Replacing residues in a minibinder for a Rhodospirillales protein

The target is a putative nucleic acid binding protein from Rhodospirillales.

Target sequence: MRLVIDCNIFISAALTPAGTCRLALAEAVKNHEILLSEEILEEYREVANRKKFVAIRDRIHVLIEEVALRATFASAVSSGEIPGISDEDDAVYVIVAVNEGADAIVTGNTRHFTAPSYGSALVVSAREFLDMVGG

Starting minibinder: GPSLEERFADIRSKLTPPKKKQPDRNYAYLKKAVEAGDEELRKAYEAIIESLADGDDEDYFPD

Co-folded model of the target and the binder:
């Protein structure tokens, strides 16, 4: 599958090393194409550097850099407006997903996205992603 | 100072009913980190639990 990954997946994977989000990252890296942009990567790094995560910051960055090493980089330049996005930081995920024809946006919190899909991309939890791929 | 259980109960008592399930999950993970001796996870879970009192209700522990 062609995937866009929300930043909270990395936070959750670091907090629960044997949890569903960590398994989803491992599956995505091994068997799928991860779509990234410089704007998404900047968001990942900004979130990882927040004060409340200082105790696990290095663990979070290791996961981010593992994904960035394997990712397909795309532009987040919008070809049009994306309605229903209240936060510009969330818009960068949807822009890449629509522009690149992603199959899914994988998120730890599906309520961050106002629609169940954007173009071809389904908004799914880590558990839903793993269920879709037989994991 | 106050025990871990006392600090958690204080935070939980100040939350509205829809948010109470989230701190219970967070506290369960905190206990597991303490039992495992993982100081980094313990500190991270404590910081996340304390952030609930500041109105940050992001859920980092999905099913």
């Amino acid at each position: 599958m062609r995937l866009v990954i929300d930043c909270n997946i990395f936070i959750s994977a670091a907090l629960t090393p044997a949890g569903t989000c960590r398994l989803a990252l491992a599956e995505a890296v091994k068997n799928h194409e991860i779509l990234l942009s410089e704007e998404i990567l900047e968001e990942y790094r900004e979130v990882a550097n927040r004060k409340k995560f200082v105790a696990i910051r290095d663990r979070i960055h290791v996961l981010i850099e593992e994904v960035a090493l394997r990712a397909t980089f795309a532009s987040a330049v919008s070809s049009g407006e994306i309605p229903g996005i209240s936060d510009e930081d969330d818009a960068v995920y949807v822009i890449v997903a629509v522009n690149e024809g992603a199959d899914a946006i994988v998120t730890g919190n599906t309520r961050h996205f106002t629609a169940p899909s954007y173009g071809s991309a389904l908004v799914v939890s880590a558990r839903e992603f793993l269920d879709m791929v037989g994991g | 100072g106050p025990s871990l259980e006392e600090r958690f109960a204080d935070i939980r008592s100040k939350l509205t009913p829809p948010k109470k399930k989230q701190p219970d999950r967070n506290y369960a993970y905190l206990k597991k980190a303490v039992e495992a001796g993982d100081e980094e996870l313990r500190k991270a879970y404590e910081a996340i639990i304390e952030s609930l009192a500041d109105g940050d209700d992001e859920d980092y522990f999905p099913d």

Every structure and binding outcome here comes from computation, with no experiment behind it.

Round 1 makes the replacement Y60N in the binder's C-terminal loop. Tyr60 packs against the target's Ile11, Leu15, Lys52 and Phe53, and hydrogen-bonds to Lys52 and, through its own backbone, to Ser12. The variant scores below the parent, which is the starting design. No reliable bound pose is found, probably because a small amide cannot match tyrosine's reach across this largely hydrophobic patch.

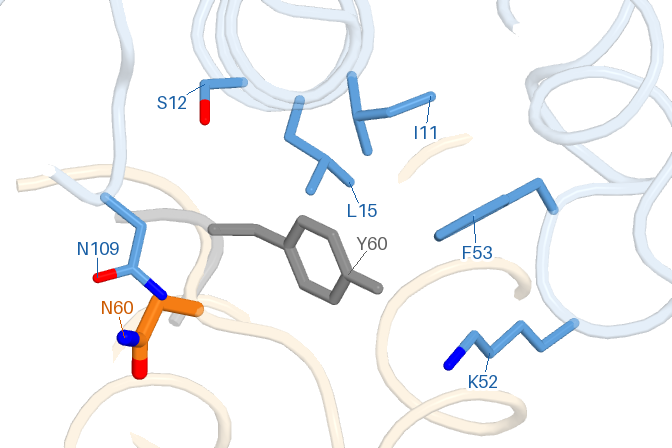
Y60N beside target Ile11, Leu15, Lys52 and Phe53, with the old side chain gray, the new one orange and target residues blue. Dashes in these pictures mark polar contacts in a single prediction; only those that persist from model to model count as bonds in the text.

Round 2 combines A47R and I48L in helix 3, where Ala47 rests on target Lys52 and Ile48 on Leu15 and Phe53. The pair scores about level with the parent and is not kept. Arg47 hydrogen-bonds to the backbone of target Lys51 and packs on Val54, while Leu48 retains isoleucine's partners. The binder's Tyr60 gains target Asn8 but loses Leu15 and Lys52, so gains and losses may cancel.

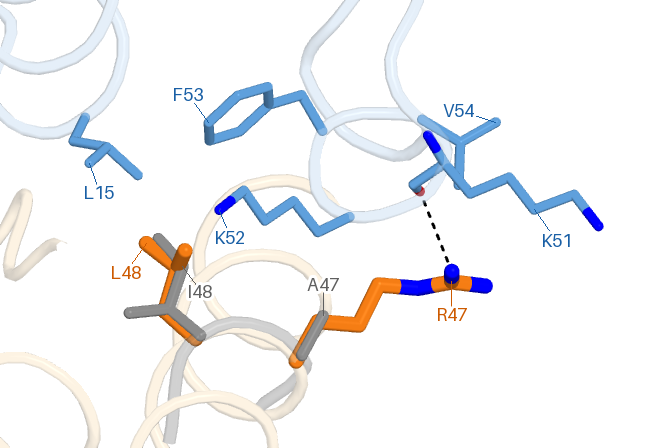
A47R and I48L with target Leu15, Lys51, Lys52, Phe53 and Val54.

Round 3 tries A47L, again replacing the alanine against target Lys52. Predicted binding is essentially unchanged, and the parent stays. Leu47 packs on the same lysine, while the binder's Tyr60 and Phe61 lose touch with target Leu15. Position 47 seems to have room for larger side chains without profiting from them.

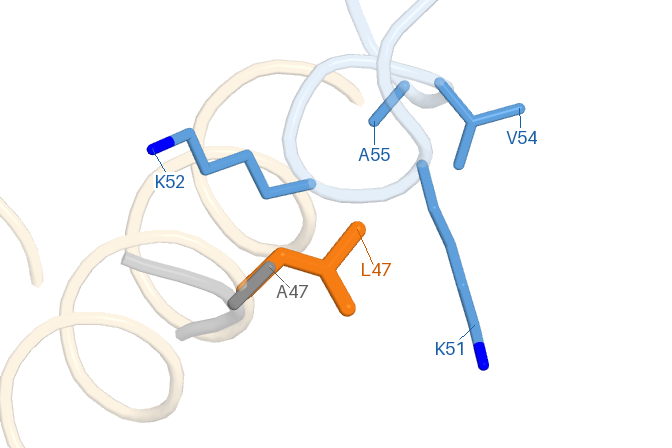
A47L near target Lys51, Lys52, Val54 and Ala55.

Round 4 is D56L, at a loop aspartate that forms a salt bridge with target Lys52. This is a poorer predicted binder than the parent, and its placement on the target is uncertain. Leucine cannot pair with the lysine's positive charge, which plausibly accounts for the drop.

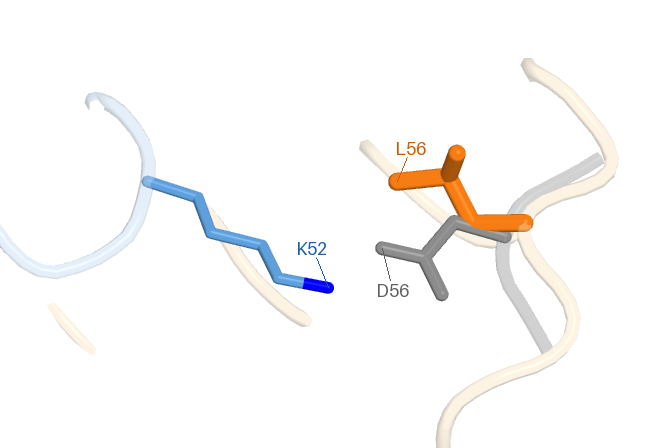
D56L beside target Lys52.

Round 5 pairs E40K with A44M in helix 3. Glu40 packs against target Arg59 and makes a salt bridge with it, and Ala44 sits on target Ile56. Together they are computed to be strongly unfavorable, leaving no dependable pose. Lysine may repel the arginine, or methionine may crowd a tight spot, but the two effects cannot be separated here.

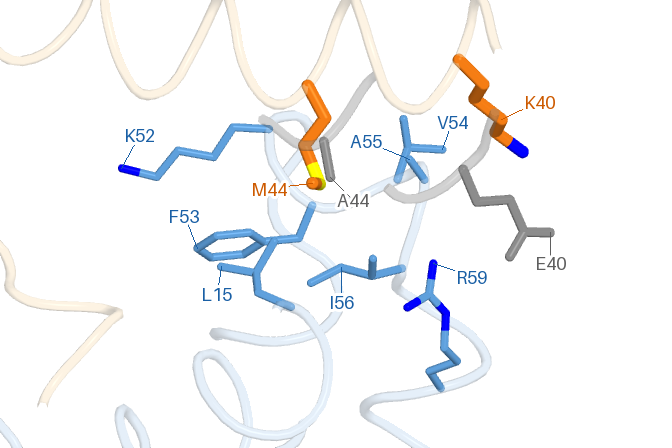
E40K and A44M among target residues including Ala55, Ile56 and Arg59.

Round 6 brings in Y29F and E40F. Tyr29, in helix 2, touches target Thr16, and Glu40 is paired with target Arg59. The result falls far below the parent, and the complex cannot be modelled with confidence. A bulky ring at 40 may fit badly, although the missing hydroxyl at 29 could equally matter.

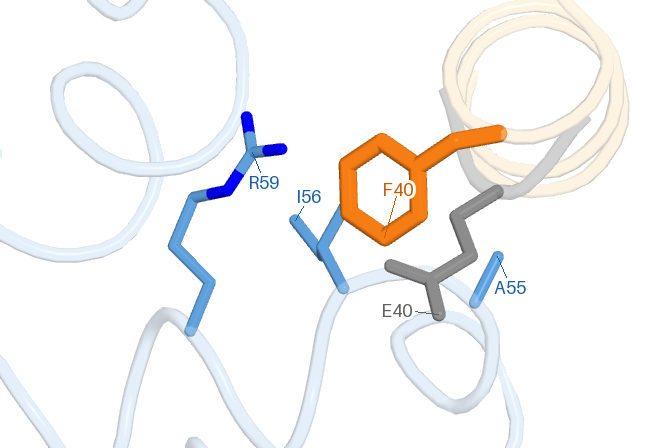
E40F near target Ala55, Ile56 and Arg59.

Round 7 tests D59T, at a loop residue that only grazes target Gly108. It scores much the same as the parent and is set aside. Thr59 has no lasting target contact, and the binder's Glu58 loses its hydrogen bond to target His112. In this design, neither seems to matter much.

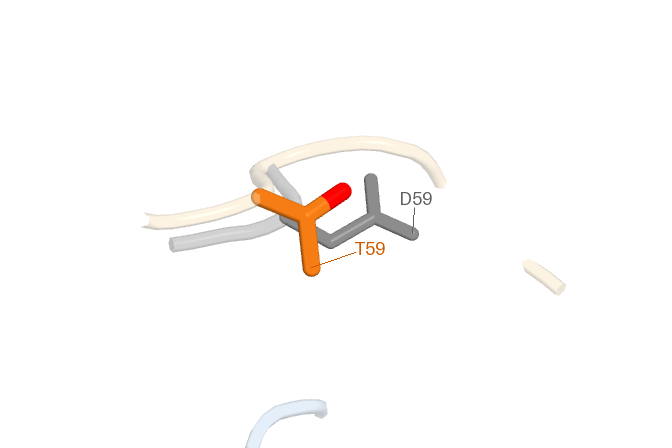
D59T, with no target residue close enough to draw.

Round 8 joins L41Y and D63Y. Leu41 in helix 3 packs on target Leu15 and Pro17, while Asp63, at the end of the chain, brushes target Thr20 and Arg127. The variant is a much poorer predicted binder, with no trustworthy pose. Tyrosine may be too large for leucine's site, though losing the acid near Arg127 could contribute.

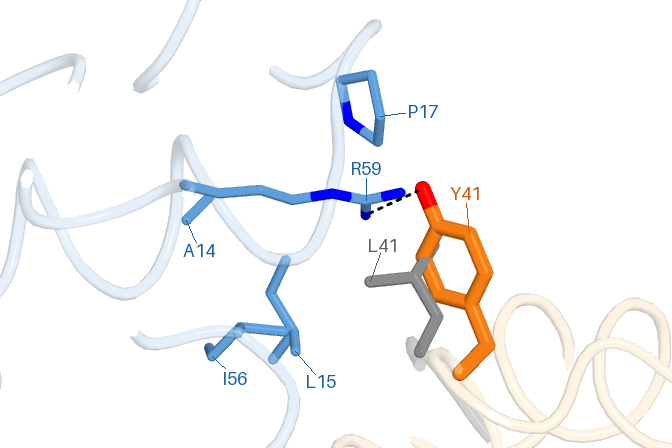
L41Y with target Ala14, Leu15, Pro17, Ile56 and Arg59.

Round 9 makes A44I alone, at the alanine facing target Ile56. It scores far below the parent, and no convincing complex emerges. Helix 3 probably lies too close to the target here to admit a branched side chain. Crowding would also fit the result with methionine in round 5.

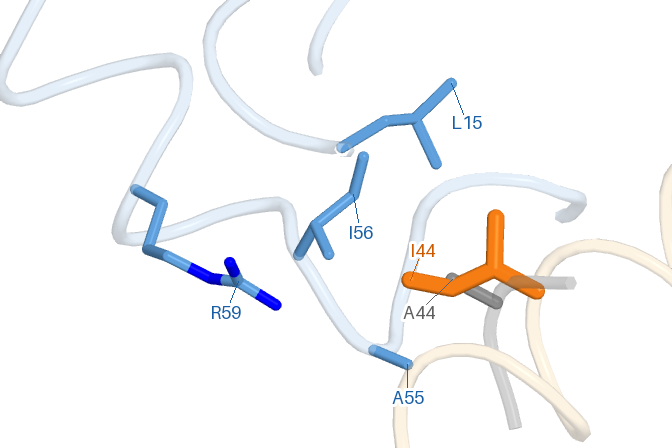
A44I near target Leu15, Ala55, Ile56 and Arg59.

Round 10 is N26A, at a helix 2 residue with no persistent target contact. The replacement is computed to be strongly favorable, and this design becomes the parent. Ala26 makes no steady contact either, but others shift: the binder's Leu41 takes over from Glu40 in packing on target Arg59, Ser51 hydrogen-bonds to target Lys52, and the backbone of Asp57 bonds to target Arg111. Alanine suits a helix better than asparagine does, so a steadier binder fold is a reasonable guess.

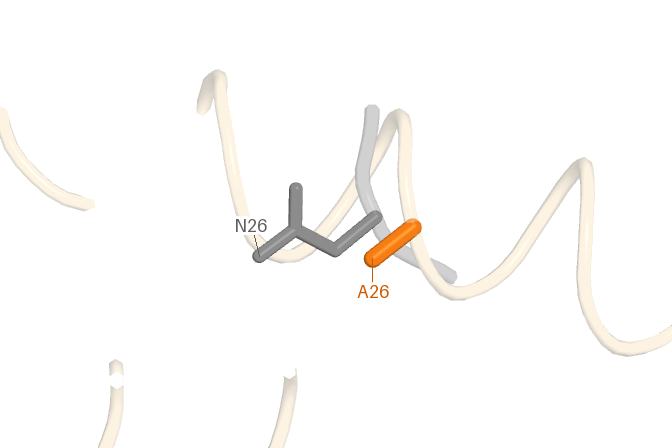
N26A, with no target residue within drawing range.

Round 11 tries D57Y at the loop residue whose backbone now bonds to target Arg111. It lands far below the new parent. Tyr57 holds no steady contact, and the bond from binder Ser51 to target Lys52 disappears. Although the lost Arg111 bond uses the backbone, aspartate may help shape the loop and suit the positive charge nearby.

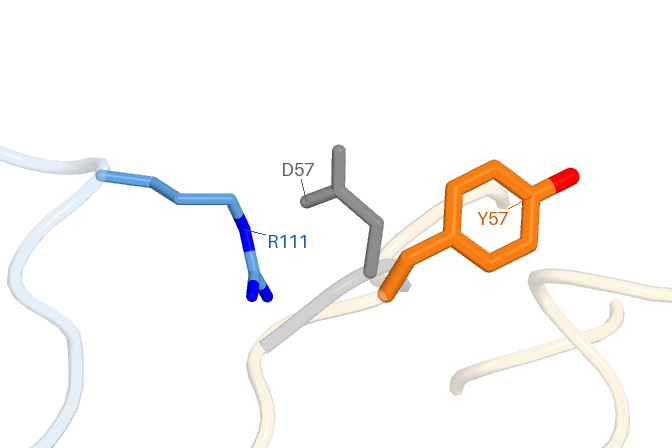
D57Y beside target Arg111.

Round 12 applies F61A to the loop phenylalanine lying on target Leu15 and Thr16. This makes a far poorer predicted binder, with no well-defined pose. A methyl group covers little of the surface that the ring does, so the loop likely loses a hydrophobic anchor.

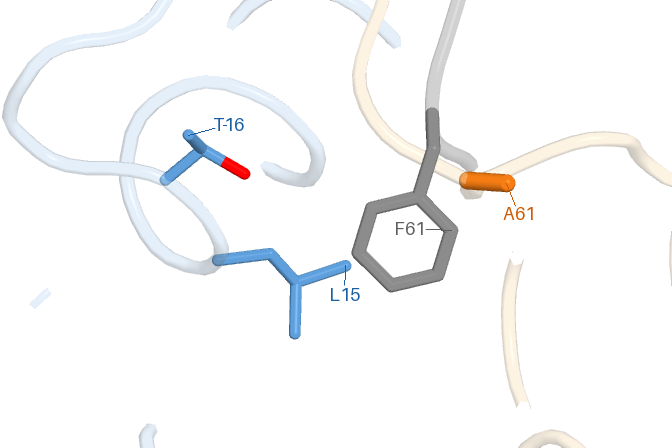
F61A with target Leu15 and Thr16.

Round 13 makes Y60F, removing the hydroxyl from the tyrosine that packs on target Ile11, Leu15 and Phe53 and bonds to Ser12 and Lys52. The variant scores far below the parent. Phe60 keeps Ile11, Phe53 and the backbone bond to Ser12, but leaves Leu15 and only packs on Lys52. The hydrogen bonds from binder Ser51 and Asp57 also go. The hydroxyl may help position the whole loop, since Tyr60 loses its Lys52 bond in rounds 2 and 3 without a similar cost.

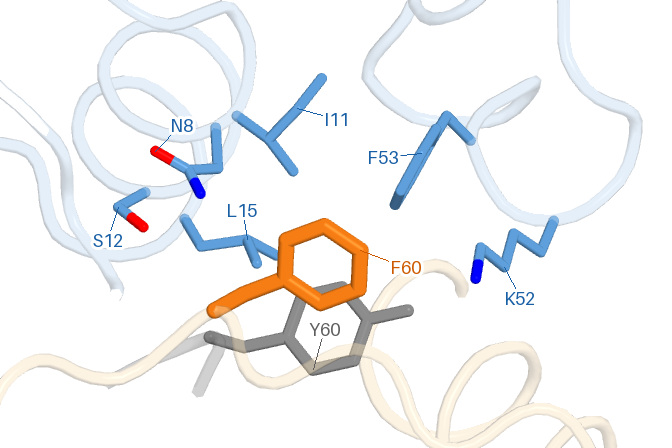
Y60F among target Asn8, Ile11, Ser12, Leu15, Lys52 and Phe53.

Round 14 combines I48F and D57E. Ile48 packs on target Leu15 and Phe53, and Asp57 makes the backbone bond to target Arg111. The combination is computed to be highly unfavorable. Neither new residue keeps a steady contact, and binder Ser51 and Tyr60 both lose their bonds to target Lys52. The ring may be too bulky, or glutamate too long despite its matching charge, and either could be responsible.

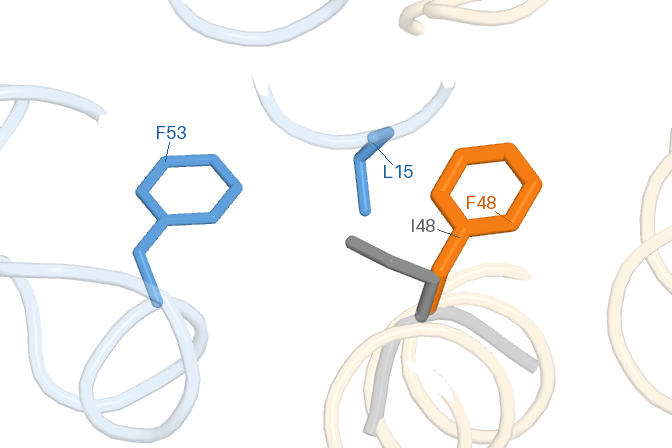
I48F next to target Leu15 and Phe53.

Round 15 is Y45G in helix 3, where Tyr45 packs on target Leu15 and hydrogen-bonds to its backbone. It scores well below the parent, by a large margin. Gly45 has no steady contact, and the binder's Tyr29 moves from target Thr16 to make both interactions with Leu15. That is apparently no substitute, and glycine probably destabilizes the helix too.

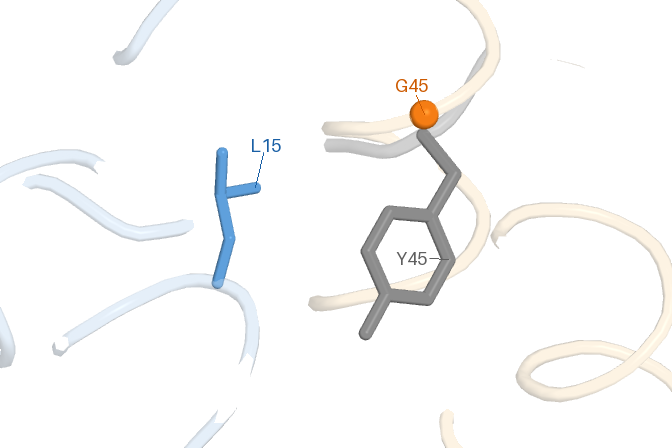
Y45G beside target Leu15.

Round 16 pairs R25K with E40A. Arg25 in helix 2 has no regular target partner, while Glu40 forms its salt bridge with target Arg59. The variant is a better predicted binder and becomes the parent, with N26A retained. Lys25 has no steady contact, and Ala40 only skims target Ala55, Ile56 and Arg59. Binder Lys43 now packs on target Ala55, and Asp63 bonds to target Thr20. A small residue at 40 may let helix 3 settle better, though neither replacement can be credited alone. The Glu40 salt bridge looks dispensable, so its loss is an unlikely full explanation for rounds 5 and 6.

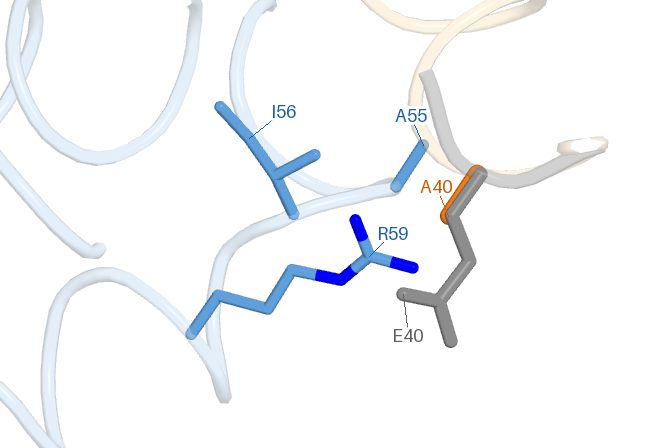
E40A near target Ala55, Ile56 and Arg59.

Round 17 tests K14Q in helix 1, at a lysine with no sustained target contact. It scores below the parent. Gln14 likewise makes none, and the contacts offer no explanation for the drop.

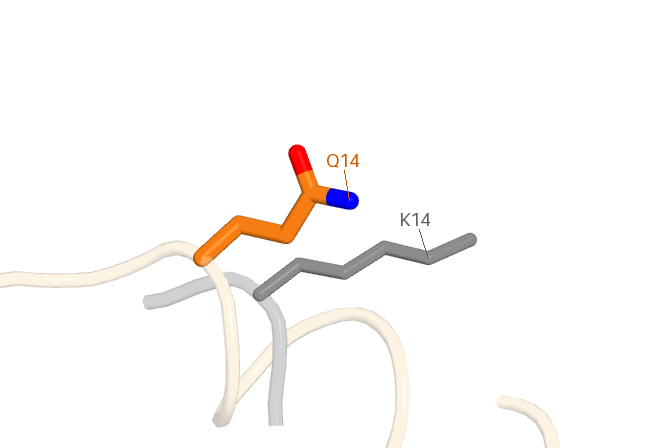
K14Q, with no target residue near enough to show.

Round 18 makes P23A in helix 2, another position without a steady target partner. The replacement is computed to be unfavorable. Ala23 gains no contact, while binder Ser51 loses its bond to target Lys52 and binder Asp59 loses a salt bridge that this parent makes with target Arg111. Proline's rigidity may help organize the fold from a distance.

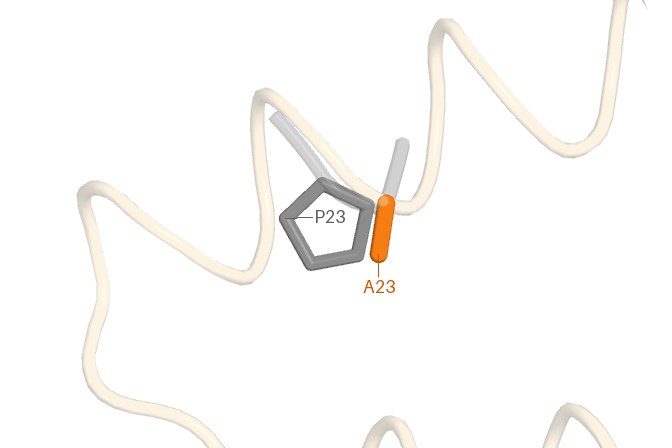
P23A, with no target residue close enough to appear.

Round 19 joins I48V and D57Y, replacing the isoleucine on target Leu15 and Phe53 and the aspartate bonded to target Arg111. The pair is a much poorer predicted binder than the parent. Val48 hardly reaches Leu15, Tyr57 has no steady partner, and the same links from binder Ser51 and Asp59 vanish. D57Y alone is costly in round 11, so the shorter valine's share is unclear.

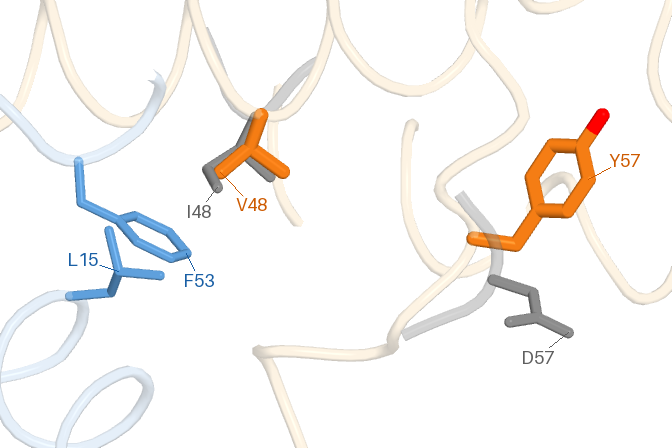
I48V and D57Y, with target Leu15 and Phe53 drawn.

The best design is the one from round 16, carrying R25K, N26A and E40A. It scores far above the start and has a confidently predicted interface.

Final minibinder: GPSLEERFADIRSKLTPPKKKQPDKAYAYLKKAVEAGDEALRKAYEAIIESLADGDDEDYFPD

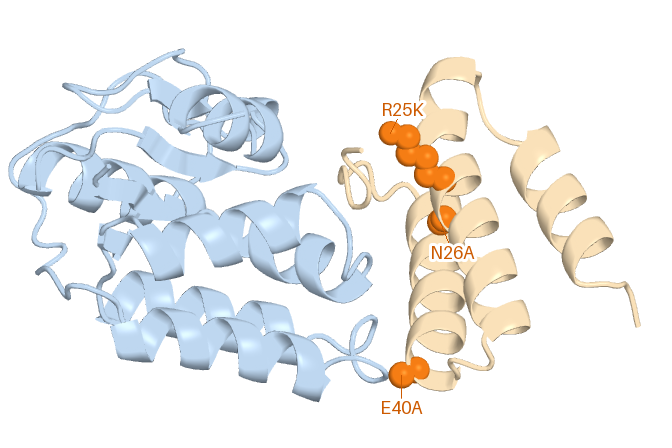
The final complex, with the target pale blue, the binder pale orange and side chains that differ from the start as orange spheres.

The predictions favor a binder that covers the target's hydrophobic patch around Leu15, Ile11 and Phe53. Binder Leu41, Tyr45, Ile48, Tyr60 and Phe61 carry that packing. Position 60 prefers tyrosine, hydroxyl included, and 45 and 61 do badly when their rings are removed. A medium aliphatic side chain appears to suit 48, position 44 is best kept small against target Ile56, and 47 is permissive.

Around the patch, the models favor acidic and polar partners for the target's basic residues: Asp56 and Ser51 for Lys52, Asp57 and Asp59 for Arg111, and Asp38 for Arg59. Position 40 needs no acid, and alanine serves there in the best design. Away from the interface, the predictions favor alanine at 26 and keeping Lys14 and Pro23. They argue against adding bulk at 44, putting hydrophobic residues at 56 or 57, and trimming the aromatic anchors.